The target was the SnoaL-like domain-containing protein from Nocardiopsis.

Target sequence: MLDRDELQDFLDAYGRELVSGDLDRVAARYTYPVCVVGEEATLALSAPGELKATLGRTARRYQERGVTDLALELRGVEELTDHLVWVDVRRAARASDGKEILVEGRRYLLRVADSSCMICVVVPTGPA

Starting minibinder sequence: MVKVIIPPEFREKVEKVLRKRGVTEEELEDEEIFNEKILDYLQEHPDFFSGIREFAKAIKEESQ

In silico complex, binder last:
Amino acid sequence: MLDRDELQDFLDAYGRELVSGDLDRVAARYTYPVCVVGEEATLALSAPGELKATLGRTARRYQERGVTDLALELRGVEELTDHLVWVDVRRAARASDGKEILVEGRRYLLRVADSSCMICVVVPTGPA
Amino acid sequence: MVKVIIPPEFREKVEKVLRKRGVTEEELEDEEIFNEKILDYLQEHPDFFSGIREFAKAIKEESQ
């Protein structure tokens, strides 16, 4: 089981990869299908190509808004089983001067094993 | 294509939101076009995944 520091390292790497546009590395952090779950709709992404296209648009829009950093702060961990972990995350897209341009809460369901950590479910939880 | 799954109990409210955005009855009856119109809405938010929350807020307003 990953400890809290290892979970934070995972999130930090994800944030750096997304902001830098390294979409192959970002997509490799997800299992497929991955579900994004809201109160009235679920999005199902079946393949890395769909995820890369979707997150590529996010990365470009962040760049257009002056975002240079995406900080994903671990706020909570709930171990459901030995291999399934919910993490509660504060996601802050920041400009180079540190101004938080967009801040949102998220929960991620992670499937964890000895040497892997994969995102299976994303829940946008609103204002952090 | 990203698949949007709408629980049946929310379908009518989702259609109302889309009609307010100019989606026609013929477009609403075509499941592929319905899916695409929802994705278009979500893509307006800077972060596509977070757009699903804004969509939920719009649907909630139609509950009143």

All structures here were computed, and every verdict on binding is a prediction drawn from a modeled interface, not a measurement.

## Variant 1: position 47

The first edit was D to S at position 47, in a binder loop. D47 formed salt bridges with the target's R91 and R106 and touched its T58, while lying near the like-charged E104. Versus the parent (the best design so far, here the starting one), this variant was probably the weaker binder.

It could not be placed on the target with confidence, so its contacts were unknown. Serine is short and neutral, and the loss of charge pairing with the arginines was a plausible cause.

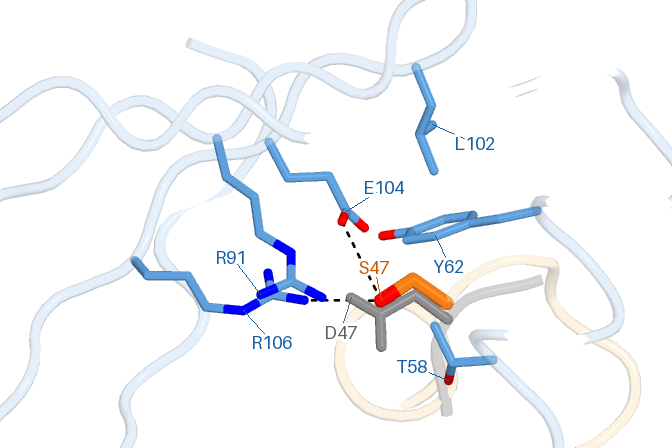
D to S at position 47 near the target's T58, R91, E104 and R106, with the old side chain gray, the new one orange and target residues blue, as in all close-ups. Throughout, dashed lines are the polar contacts of just the one model drawn; some don't hold up in repeat predictions, and the text doesn't count them.

## Variant 2: positions 2, 6 and 49

The edits were V to T at position 2, I to M at position 6 and F to L at position 49. The binder's V2 and I6 rested against the target's L45 and A41, respectively, while F49, in its fourth helix, met the target's V36, T54, L55, R106 and V122. With these edits, affinity was predicted to fall sharply.

No reliable bound structure emerged. All the edits altered nonpolar contacts, but none could be blamed individually.

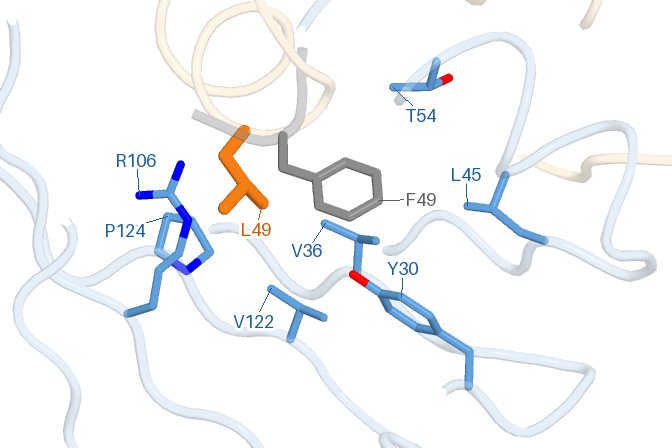
F to L at position 49, with target residues including V36, T54, R106 and V122.

## Variant 3: position 56

The edit was A to G at position 56, in the binder's fourth helix, where the alanine only grazed the target's E39 and E40. The predicted change in binding was an increase, and this variant became the parent.

G56 still brushed E40, and the contacts did not explain the gain. Glycine usually destabilizes a helix, though removing the methyl group may have let this one settle more comfortably beside the target's loop.

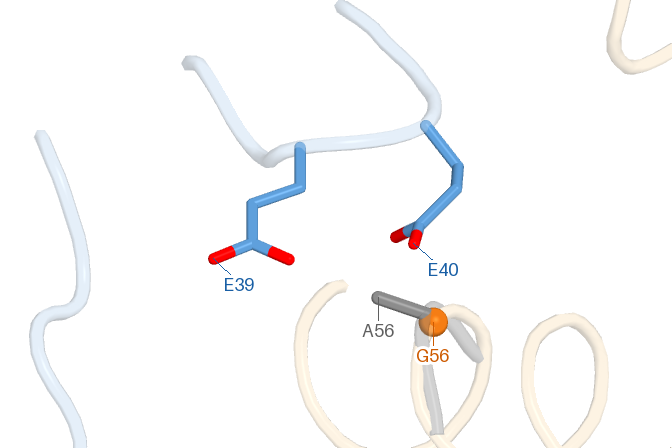
A to G at position 56, beside the target's E39 and E40.

## Variant 4: position 47

The edit was D to P at position 47, replacing the aspartate that paired with the target's R91 and R106. Owing to this edit, the modeled complex weakened greatly.

P47 touched the target's T58, Y62 and L102 but could form no salt bridges. Nearby, the binder's Q43 and H45 lost their backbone hydrogen bonds to the target's R61. Proline restricts the backbone, so it probably disturbed the loop as well as removing the charge.

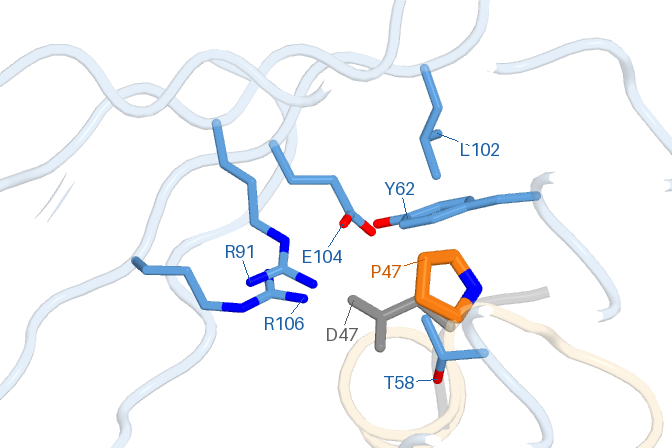
D to P at position 47, among the target's T58, Y62, R91, L102 and R106.

## Variant 5: position 47

Next came D to Q at position 47, again in place of the aspartate between the target's R91 and R106. This edit was likely a setback for binding.

Q47 lay against the target's T58 and E104 and hydrogen-bonded to R106, but the salt bridges were gone, as was the contact between the binder's F49 and that arginine. Glutamine is polar but neutral. Together with serine and proline, it suggested that this site needed the negative charge, even with E104 close by.

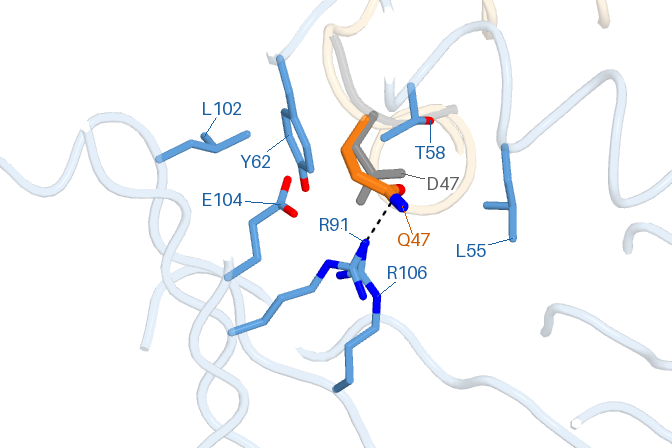
D to Q at position 47, with the target's T58, R91, E104 and R106.

## Variant 6: positions 42 and 47

This variant combined L to W at position 42 and D to P at position 47. L42, in the binder's third helix, leaned on the target's L43, while D47 paired with the target's R91 and R106. Versus the parent, it was probably a much weaker binder.

Its position on the target was uncertain. The proline had already produced a large predicted loss by itself, so the result said little about the bulky tryptophan.

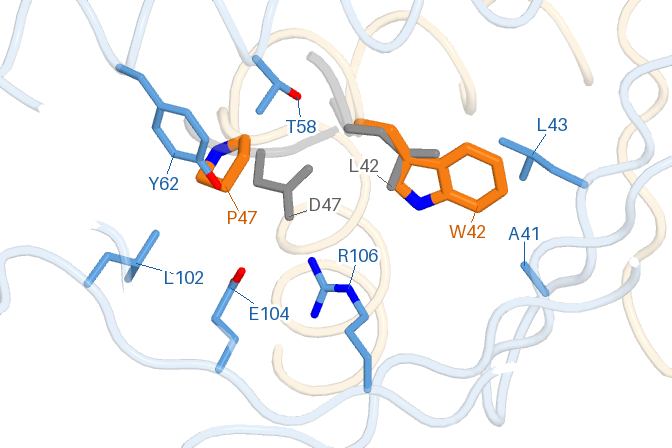
D to P at position 47 and L to W at position 42, with target residues including L43, T58 and R106.

## Variant 7: position 50

The edit was S to A at position 50, in the binder's fourth helix, where the serine hydrogen-bonded to the target's E104 and R106. With alanine there, affinity was expected to hold about steady, and the parent was kept.

A50 touched E104 without hydrogen bonding, and the binder's D47 no longer lay close to the target's T58 or E104. The serine's bonds may have been worth little, or their loss may have been offset by less repulsion between D47 and E104. A hydrogen bond in a model need not contribute much, since it often just replaces one with water.

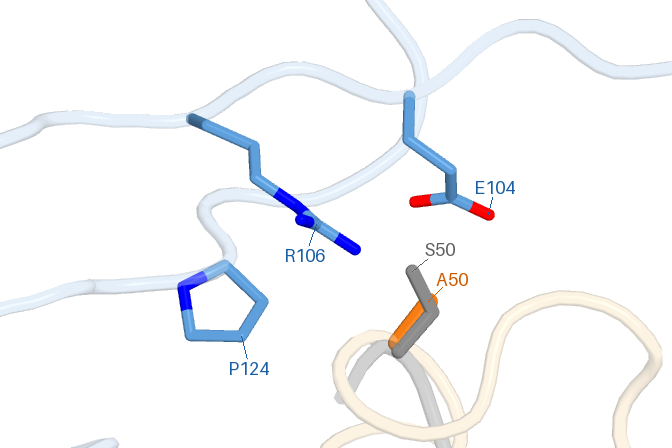
S to A at position 50, near the target's E104 and R106.

## Variant 8: positions 53 and 59

The edits were R to I at position 53 and I to V at position 59, both in the binder's fourth helix. R53 lay along the target's P124, T125 and G126, and I59 touched its E40. Predicted binding increased, and both edits passed into the new parent.

I53 kept contact with P124 and G126, V59 stayed against E40, and the binder's D47 gained a hydrogen bond to the target's T58. The arginine had made no salt bridge, so a compact nonpolar side chain plausibly suited that uncharged patch better. The contributions of the two edits could not be separated.

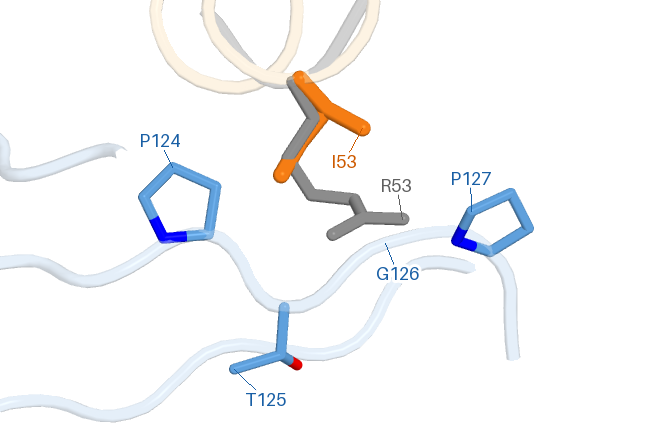
R to I at position 53, along the target's P124, T125, G126 and P127.

## Variant 9: position 53

The edit was I to F at position 53, where the isoleucine covered the target's P124 and G126. With this edit, the complex was predicted to weaken, so isoleucine stayed.

F53 reached the target's T125, G126 and P127 but lost P124. The larger ring apparently sat farther along the strand, which suggested that a close fit against P124 mattered more than added nonpolar bulk.

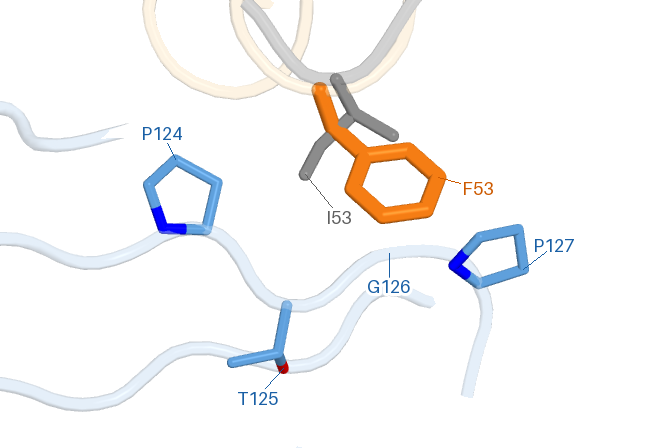
I to F at position 53, beside the target's P124, T125, G126 and P127.

## Variant 10: position 3

The edit was K to S at position 3, in the binder's first strand, where the lysine's backbone hydrogen-bonded to that of the target's A44. For predicted binding, it was likely a step backward.

S3 kept that bond, and the binder's I5 even gained a contact with the target's T42. The contacts therefore left the loss unexplained.

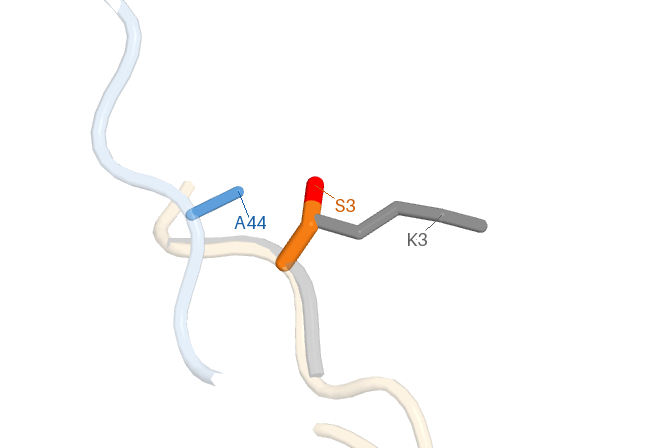
K to S at position 3, next to the target's A44.

## Variant 11: positions 4 and 55

The edits were V to N at position 4 and F to P at position 55. The binder's V4, in its first strand, touched the target's L43, and F55, in its fourth helix, touched the target's A41. Against the parent, this variant probably bound far more weakly.

No trustworthy placement was found. Asparagine is a poor partner for leucine, and proline within a helix interrupts its backbone hydrogen bonding. Either edit, or both, could have been responsible.

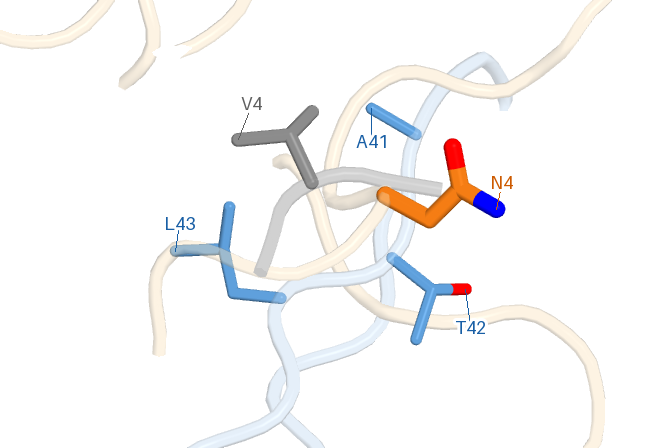
V to N at position 4, with the variant overlaid on the earlier design's pose beside the target's A41, T42 and L43.

## Variant 12: positions 1, 42 and 53

This variant carried M to D at position 1, L to W at position 42 and I to H at position 53. The binder's M1 made a backbone hydrogen bond to the target's E50, L42 met the target's L43, and I53 met its P124 and G126. With these edits, affinity was expected to drop steeply.

The binding geometry was too uncertain to interpret. Aspartate could have repelled E50, tryptophan could have crowded L43, and histidine could have fitted P124 poorly, but these possibilities were not tested separately.

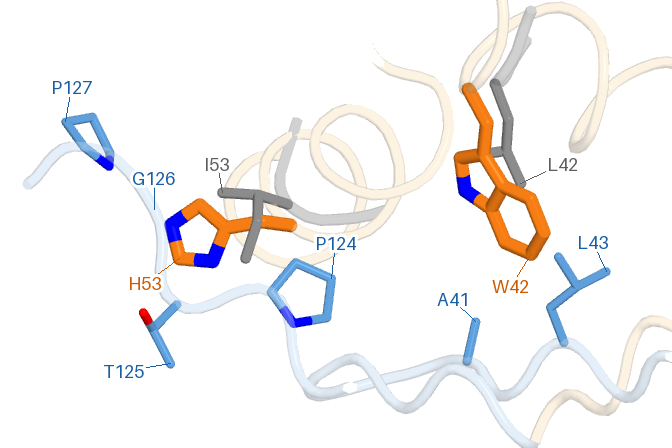
I to H at position 53 and L to W at position 42, with target residues including L43, P124 and G126.

## Variant 13: positions 43 and 60

The edits were Q to D at position 43 and K to R at position 60. Q43, in the binder's third helix, touched the target's R57 and made a backbone hydrogen bond to R61. K60, in its fourth helix, formed a salt bridge with the target's E39. The computed change in binding was a gain, and this variant became the parent.

D43 kept the backbone bond and added salt bridges with R57 and R61, while R60 paired with both E39 and E40. The binder's I53 also reached the target's T125, though D47 lost its hydrogen bond to T58. Better charge matching was the likely reason, with an acid facing a basic helix and an arginine facing an acidic loop, but neither edit could claim the credit alone.

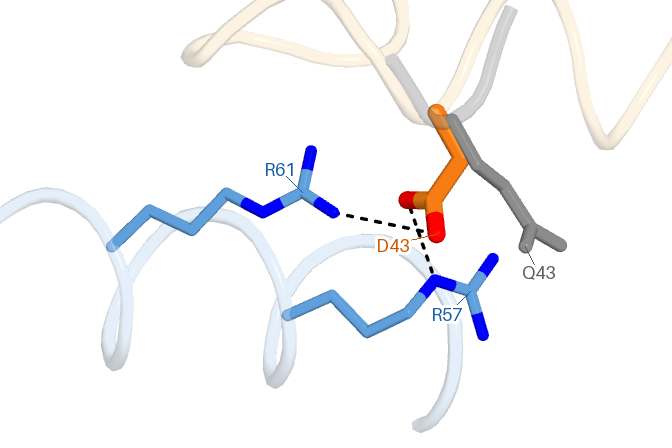
Q to D at position 43, facing the target's R57 and R61.

## Variant 14: positions 10 and 46

The edits were F to Y at position 10 and P to Y at position 46. F10, in the binder's first helix, touched the target's E40, and P46, in a binder loop, touched the target's R65. Owing to this pair, the modeled complex weakened, and the parent stayed.

Y10 remained against E40. Y46 spread across the target's R61, Y62, R65 and L102, hydrogen-bonding to R65 and, through backbone atoms, to T58 and R61. However, the binder's D43 lost its salt bridge with R61, and its H45 and F48 lost hydrogen bonds to the target's E104 and T58. The new contacts may have come at too high a cost to their neighbors.

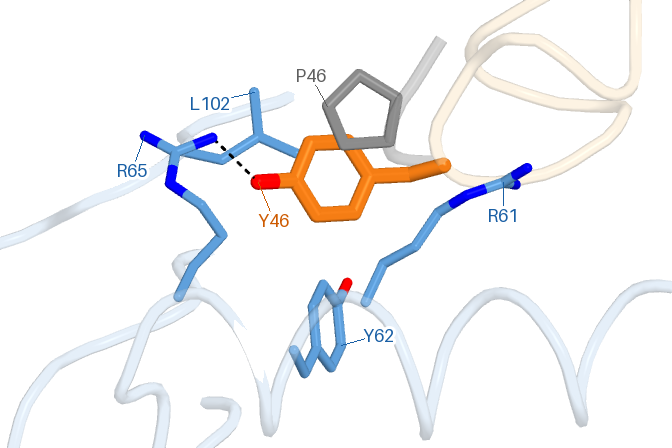
P to Y at position 46, among the target's R61, Y62, R65 and L102.

## Variant 15: positions 10, 46 and 49

This variant repeated F to Y at position 10 and P to Y at position 46, and added F to P at position 49. In the parent, F10 touched the target's E40, P46 its R65, and F49 its V36, L45, L51, T54, L55 and R106. The combination was likely an improvement in binding, and all three edits were carried forward.

P49 nestled against the target's V36, R106, V122 and P124. Y46 again covered R61, Y62, R65 and L102, and Y10 reached E39 as well as E40. The binder's F48 gained the target's L45, and I52 traded G38 for V36. H45 and F48 lost the same hydrogen bonds as before, but D43 kept its salt bridge with R61.

Only the proline distinguished this variant from variant 14, so it accounted for the turnaround when both tyrosines were present. Proline is well tolerated in a helix's first turn, where position 49 sat, and its small ring may have let the binder accommodate Y46 more easily. It was never tested alone.

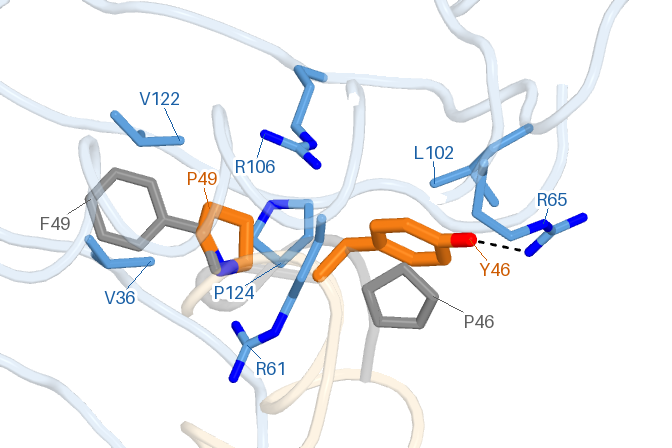
F to P at position 49 and P to Y at position 46, with target residues including V36, R61, R65, L102 and V122.

## Variant 16: positions 3 and 43

The edits were K to L at position 3 and D to Y at position 43. The binder's K3 paired through its backbone with the target's A44, and D43 formed salt bridges with the target's R57 and R61. Compared with the parent, this variant was probably the poorer binder.

L3 preserved the strand pairing. Y43 lay against the target's T54 and R57, with a backbone hydrogen bond to R57, but made no salt bridges. The binder's H45 and Y46 lost backbone hydrogen bonds to R61, although D47, F48 and S50 gained hydrogen bonds to the target. Losing the acid was a plausible cause, but replacing K3 had also been unfavorable in variant 10.

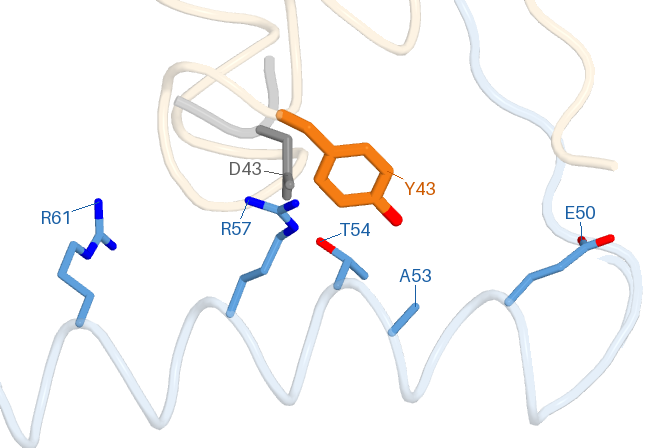
D to Y at position 43, near the target's T54, R57 and R61.

## Variant 17: positions 2, 47 and 56

The edits were V to N at position 2, D to T at position 47 and G to R at position 56. The binder's V2 touched the target's L45 and E50, D47 paired with its R91 and R106, and G56 just skimmed its E40. With these edits, affinity was predicted to fall a long way.

The variant had no dependable bound arrangement. Removing the charge at position 47 fitted the earlier losses there, though a polar residue at position 2 or a large one at position 56 could have contributed.

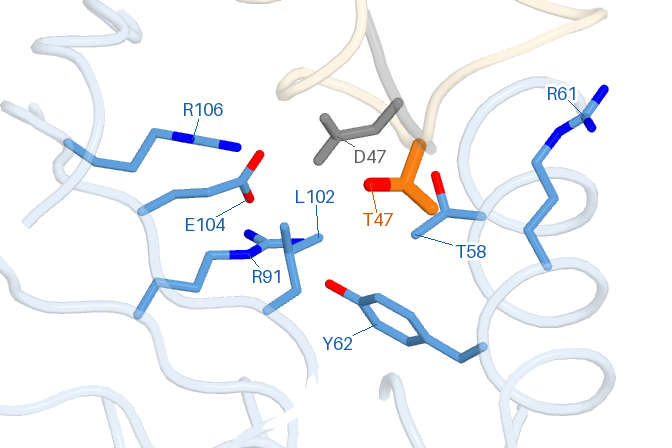
D to T at position 47, with target residues including T58, R91, E104 and R106.

## What this target wants from a binder

The best design overall was variant 15, which had a confidently modeled interface and was predicted to bind far better than the starting design. It had gained Y10, D43, Y46, P49, I53, G56, V59 and R60.

Final sequence: MVKVIIPPEYREKVEKVLRKRGVTEEELEDEEIFNEKILDYLDEHYDFPSGIIEFGKAVREESQ

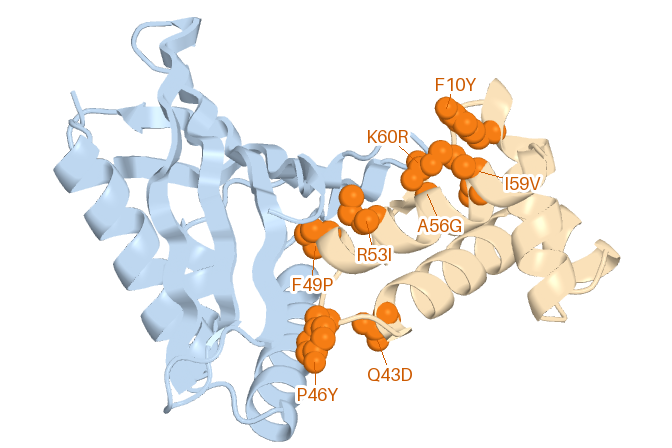
The whole final complex, with the target pale blue, the binder pale orange and side chains that differ from the start as orange spheres.

The predictions favored a nonpolar center flanked by matched charges. The binder's K3 and I5 paired through their backbones with the target's A44 and T42. Its V4, L42, F48 and I52 gathered around the target's L43, while V2 covered L45, and I6 and F55 covered A41. None of these nonpolar positions was edited alone, so their roles rested mainly on the modeled structure.

The clearest preference was for aspartate at binder position 47, facing the target's R91 and R106. Aspartate at position 43, facing R57 and R61, and arginine at position 60, paired with E40 in the final model, were favored together. So were compact nonpolar side chains at positions 53 and 59, with isoleucine against the target's P124. Tyrosines at positions 10 and 46 were favored only alongside proline at position 49. Glycine was preferred at position 56, and position 50 accepted serine or alanine.

The predictions argued against neutral residues at position 47, phenylalanine at position 53 and serine in place of K3. Tryptophan at position 42, proline at position 55 and polar residues at positions 2 and 4 also warranted caution, although they appeared only in combination with other edits.